Q: The target is a CheW-like domain-containing protein: MFRNERFVLVRFGEEKVAIEIGHLERVVRQPSSRPWLGKGSVRAWCPVDGWLVWILDPPSLFADVPRQASLGREWLIILKANDGLTRMGLFVDEVKGPYGSDRINGHRVIQRRSQ

The starting minibinder is: MELEELEEILEKLPKQDPEVYAQLEELISLNREDKNERIKKQALLMLYYLLYQYISESNGKFSKKIKKNAKRYKKIFKRRFRSFKSFFRIRVRK

Predicted structure:
Amino acid sequence: MFRNERFVLVRFGEEKVAIEIGHLERVVRQPSSRPWLGKGSVRAWCPVDGWLVWILDPPSLFADVPRQASLGREWLIILKANDGLTRMGLFVDEVKGPYGSDRINGHRVIQRRSQ
Amino acid sequence: MELEELEEILEKLPKQDPEVYAQLEELISLNREDKNERIKKQALLMLYYLLYQYISESNGKFSKKIKKNAKRYKKIFKRRFRSFKSFFRIRVRK
Repeated sequence: MFRNERFVLVRFGEEKVAIEIGHLERVVRQPSSRPWLGKGSVRAWCPVDGWLVWILDPPSLFADVPRQASLGREWLIILKANDGLTRMGLFVDEVKGPYGSDRINGHRVIQRRSQ
Repeated sequence: MELEELEEILEKLPKQDPEVYAQLEELISLNREDKNERIKKQALLMLYYLLYQYISESNGKFSKKIKKNAKRYKKIFKRRFRSFKSFFRIRVRK
């Protein structure tokens, strides 16, 4: 059962993150994003496949990471929310995988809680 | 969204922030013109969330209905954001 977990590995700057594939909605190359001009943790937004995806700044999700210096990265990863109604994303510099759990050491891990 | 509410929003927008005005207009256009109901609803949420930053500083510029909606949509966004963050924050594997 637990042996079938697969992960996509992403990197932004020096930060490495592993994402369980079931929580990844989509990967978009060269997204047509727009800066978000409101206050808060949202950096940008992007229309994708019937969603207006909110693109988050990494410090809003991860402790001890720097703000991204610029908008518009090579890749946008789109993640599902637990409520199924929200799509949020993260700009990343690199996307690899999928891989098994033997490749996630040294990564921050995005995984569904153990229920 | 009713046309009168949209016109009031457009009339009250801060003209000195043309980029913000343009983003509000884009969101209004998505809410009115897009065929996808999810896009229209998301655009409305974003519209009111962006407007929230101006509402506390406006002495009577916006109707009670618009002020109430802005507070409501801010709460909705914050709940969704907290739910999403708790999902992400979860595991240190090592």

A: All structures and effects on binding here are computed predictions, not measurements.

Q: What do the binder substitutions Q23N and R80Y do?

A: The mutant scores level with the starting design, which remains the parent. The shorter N23 loses glutamine's hydrogen bonds to the target backbone at P35 and L37, while Y80 settles against target L85 and T86. Loss and gain may cancel.

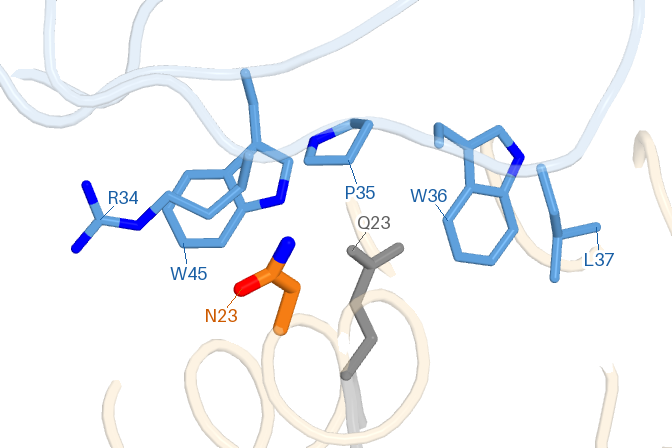
Q23N beside target P35, W36 and L37, with the old side chain gray, the new one orange and target residues blue. Each close-up shows one of several predicted models, with close polar atoms joined by dashes; the description keeps to bonds found in a majority of the models.

Q: What about I90L with R93W?

A: They are predicted to be tolerated, but are not kept. L90 reaches target F62 and I110, and W93 adds target F2 and backbone hydrogen bonds with G106 and H107. These extra contacts bring no evident benefit.

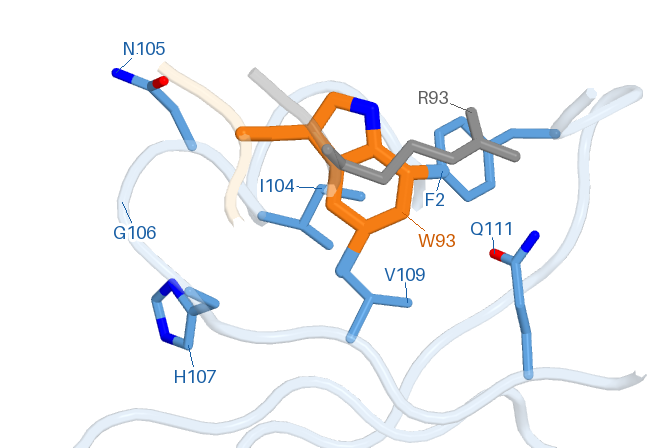
R93W near target F2, I104, G106, H107 and V109.

Q: And I39M, A43T and F87H?

A: This mutant scores below the parent. Binder positions 39 and 43 keep their neighbours, but H87 meets target A81 in place of H23, N82 and R112. That shift may be the cost, though it is not isolated.

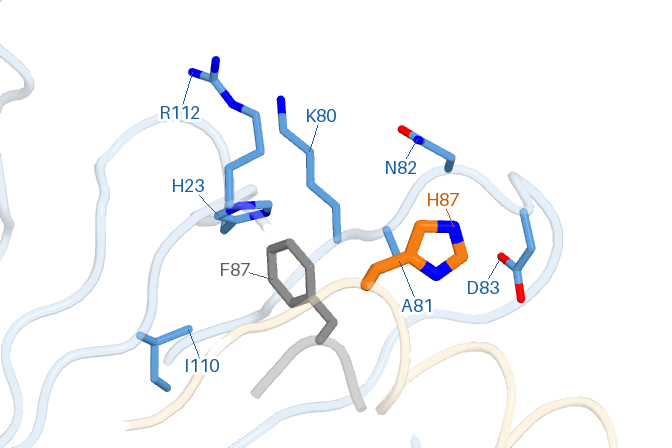
F87H among target H23, A81, N82 and R112.

Q: How do R80L, R91P and K94F fare?

A: They score about the same as the parent, which stays. Proline has no amide hydrogen, and P91 loses the backbone hydrogen bond to target V109. L80 resting on target T86 and M88, and F94 on target H107 and R108, may compensate.

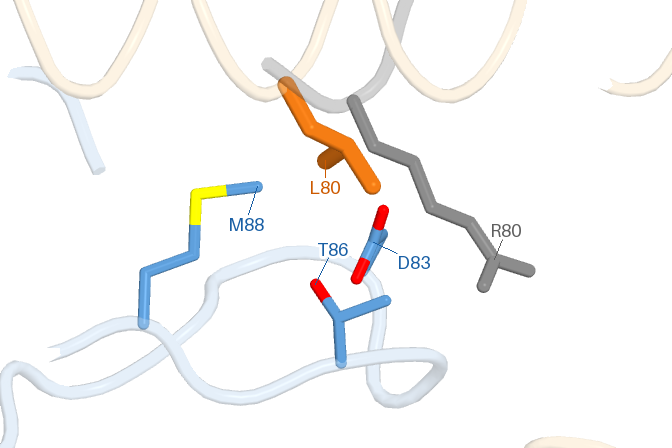
R80L beside target D83, T86 and M88.

Q: What happens with L30E, K85I and K94I?

A: They are predicted to be very damaging. E30 loses target W45 and puts a charge beside target L52, probably a poor match for this hydrophobic patch. I85 trades a hydrogen bond to the backbone of target S60 for contact with L61. Binder position 94 stays peripheral.

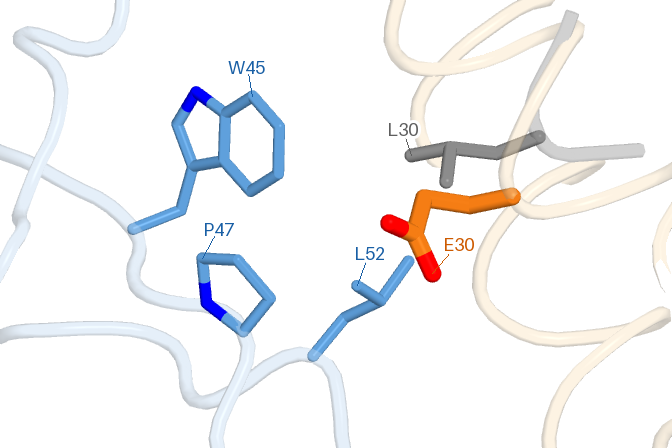
L30E near target W45, P47 and L52.

Q: What of R38N, F81V and F88L?

A: The set is predicted to be tolerated, without displacing the parent. N38 still meets target W51 but drops the hydrogen bond to G50. V81 exchanges target S41 and L56 for W54, and L88 adds target H23 and L61. Both stay hydrophobic, which may be enough here.

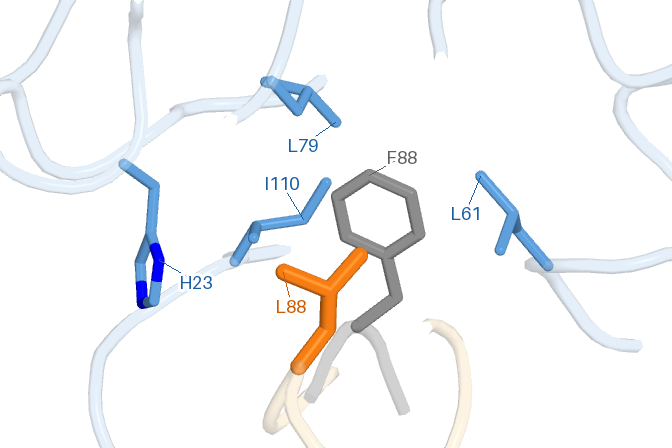
F88L among target H23, L61, L79 and I110.

Q: And Q23L, L27I and I39W?

A: The mutant scores far below the parent. Leucine's side chain cannot make Q23's hydrogen bonds to target P35 and L37, while I27 and W39 keep their predecessors' partners. Losing those bonds is tolerated in the Q23N mutant, so lost polarity, branching at binder position 27 or bulk at 39 may contribute.

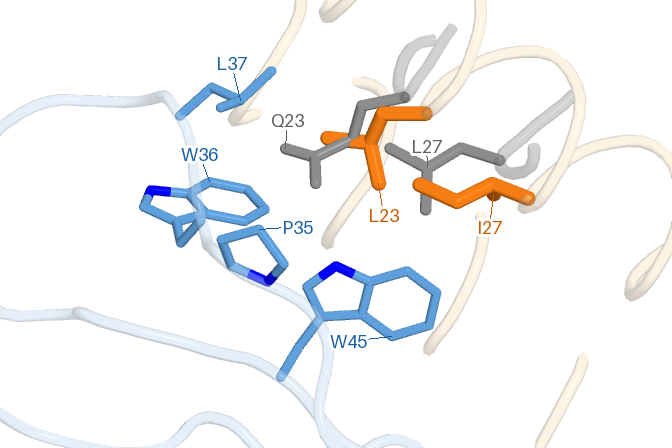
Q23L and L27I beside target P35, W36, L37 and W45.

Q: What do F87E and F88Y do?

A: This mutant scores above the parent and replaces it. Where F87 only leans on target R112, E87 forms a salt bridge, alongside hydrogen bonds to the target backbone at N82 and R113. Y88 keeps target I110, adds H23, F62, L79 and R112, and hydrogen-bonds to the backbone of target K80. Polar groups seem to suit this patch, though neither substitution can take the credit alone.

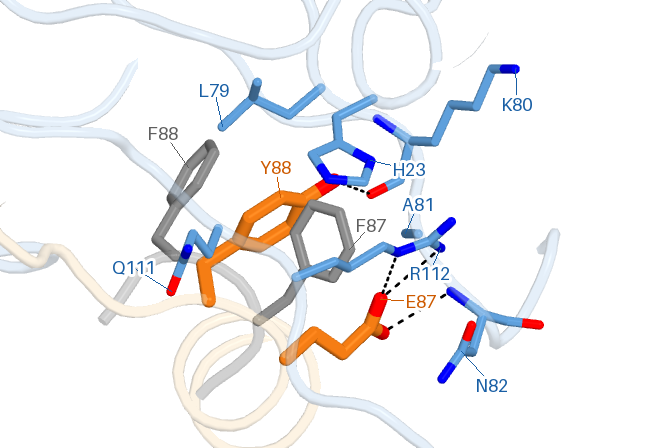
F87E and F88Y among target H23, L79, K80, N82 and R112.

Q: How about I39V with Y88A?

A: The pair scores level with the new parent and is not kept. V39 loses target W51, and A88 gives up the tyrosine's packing and hydrogen bond. The contacts do not explain this tolerance, which hints that binder E87 matters more than Y88.

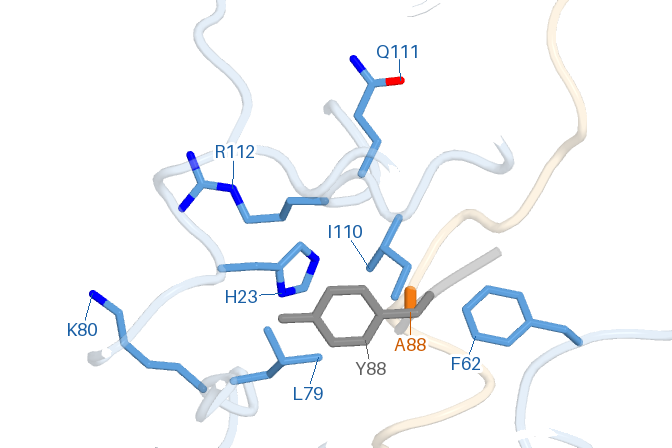
Y88A near target H23, F62, L79, K80 and I110.

Q: What comes of E19D, F81V and V92G?

A: They are predicted to be advantageous, and the mutant becomes the parent. V81 leaves target S41, L56, S60 and L61, keeps M88 and gains W54. D19 and G92 only graze the target, as before. Elsewhere, binder R80 reaches target W54, and binder Y49 hydrogen-bonds to the backbone of target K39. A smaller side chain may let the helices settle differently, but F81V also appears in an earlier neutral mutant, so the cause is uncertain.

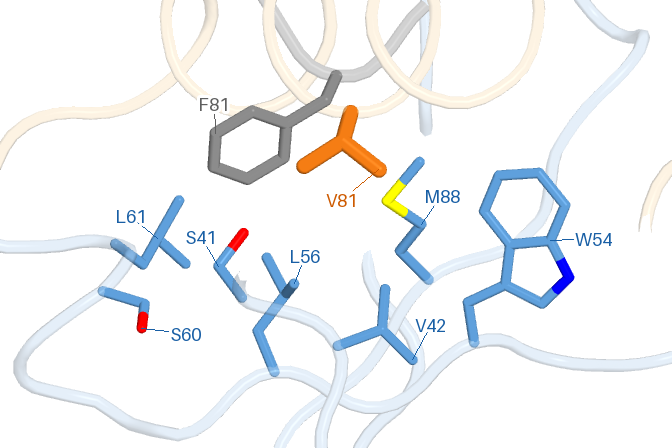
F81V among target S41, W54, L56, L61 and M88.

Q: And D34Y, R38N and K85Y?

A: Together they score below the parent. N38 loses the hydrogen bond to target G50 and moves from target W51 to L85. Y85 lies against target L56, S60 and L61 but lacks lysine's hydrogen bonds to S41 and S60. These polar losses are plausible causes, since binder position 34 makes no lasting contact either way.

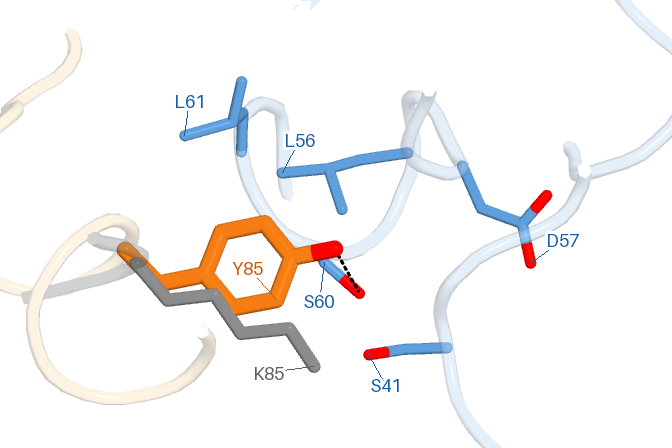
K85Y beside target S41, L56, S60 and L61.

Q: What about just R38N and K85Y?

A: The pair is predicted to be strongly damaging. The same hydrogen bonds disappear, although N38 stays on target W51. R38N is tolerated in an earlier combination, so suspicion leans toward K85Y. The contacts do not explain why including D34Y softens the drop.

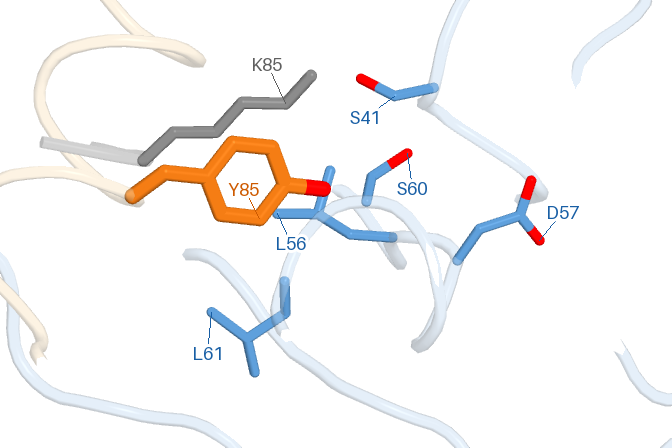
K85Y near target S41, L56, D57, S60 and L61.

Q: How do R38I, Y88M and I90Q compare?

A: They score below the parent. I38 and M88 lose hydrogen bonds to the target backbone at G50 and K80, respectively. Q90 lets go of target V17, F62, V65 and R108, a largely hydrophobic patch that probably suits isoleucine better. Any of these could contribute.

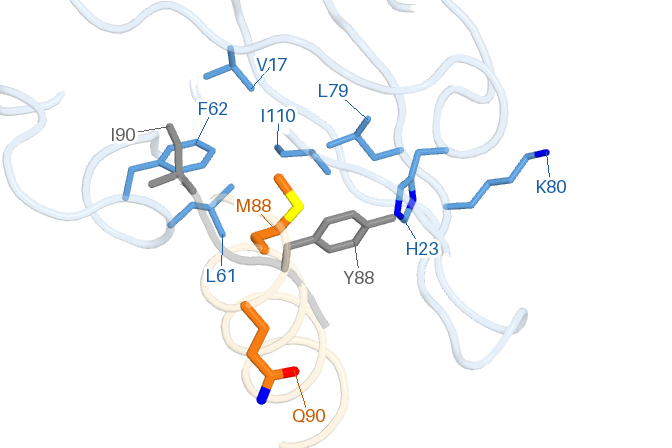
Y88M and I90Q among target V17, F62, L79, K80 and I110.

Q: What happens with A43G and R80Q?

A: The prediction is that they are damaging. Q80 replaces packing against target W54 and L85 with a hydrogen bond to W54 and contact with T86. G43, like alanine, only brushes target L52, but glycine may loosen its helix. That would fit binder Q42 losing its hydrogen bond to the backbone of target L52.

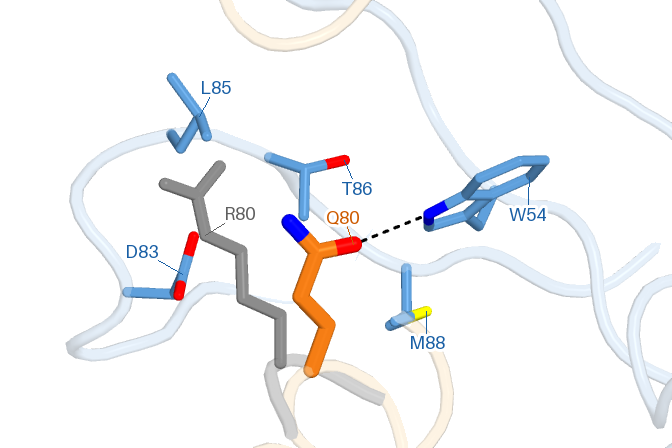
R80Q beside target W54, L85 and T86.

Q: And A43K, L45Q and E87K?

A: This mutant scores far below the parent. K87 reverses the charge and loses the salt bridge to target R112, while Q45 comes away from target W54. K43 hydrogen-bonds to the backbone of target G50, but binder R38 loses its own bond there, and binder L30 and I39 lose target L52. Both charge mismatch and disturbed hydrophobic packing may count.

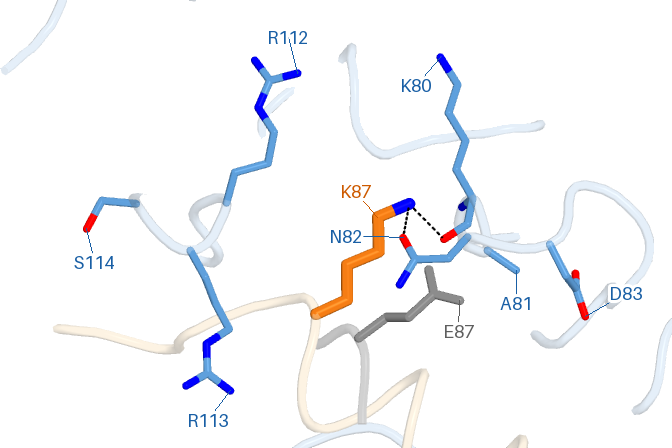
E87K near target K80, N82, R112 and R113.

Q: What do R91F and K94N do?

A: They are predicted to be tolerated, and the parent stays. F91 loses a hydrogen bond to target Q111 but still touches it and retains the backbone pairing with V109. N94 adds a hydrogen bond to target R108, perhaps evening the exchange.

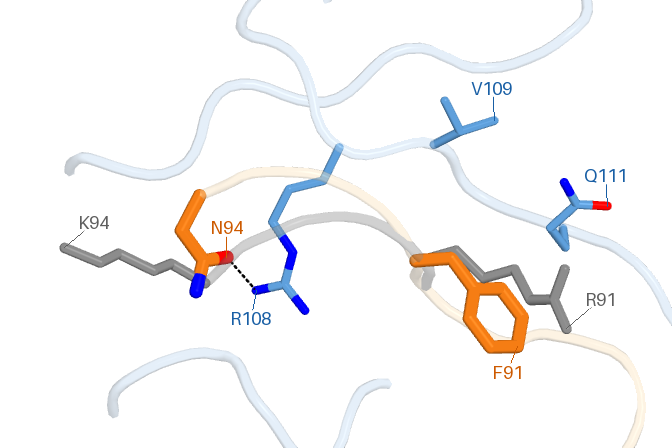
R91F and K94N beside target R108, V109 and Q111.

Q: Which design is best overall?

A: The one carrying E19D, F81V, F87E, F88Y and V92G. It scores far above the start, and its interface is predicted with confidence.

Its sequence is: MELEELEEILEKLPKQDPDVYAQLEELISLNREDKNERIKKQALLMLYYLLYQYISESNGKFSKKIKKNAKRYKKIFKRRVRSFKSEYRIRGRK

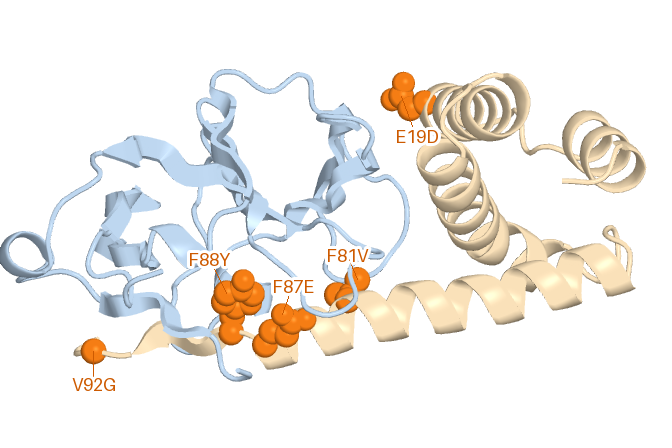
The whole final complex, with the target pale blue, the binder pale orange and side chains that differ from the start as orange spheres.

Q: What does this target want from a binder?

A: The predictions favor hydrophobic helix faces bordered by well-placed polar groups, though the substitutions come in sets and individual roles are inferred. Binder L27, L30, I39, L45, M46, L50 and F77 cover target W36, W45, L52 and W54. Binder V81 and F84 extend that surface around target M88, and binder I90 sits against target V17, F62 and V65.

Around these, the favored binder has glutamate at 87 facing target R112, lysine at 85 bonding to target S41 and S60, and glutamine at 23 and arginine at 38 reaching the target backbone. Binder positions 88 and 91 and the tail accept varied side chains, and extra contacts in the tail bring no predicted gain.

The predictions argue against charged or polar residues at binder positions 30, 45 and 90, a positive charge at 87, hydrophobic or aromatic replacements at 23 and 85, and replacing the small alanine at 43.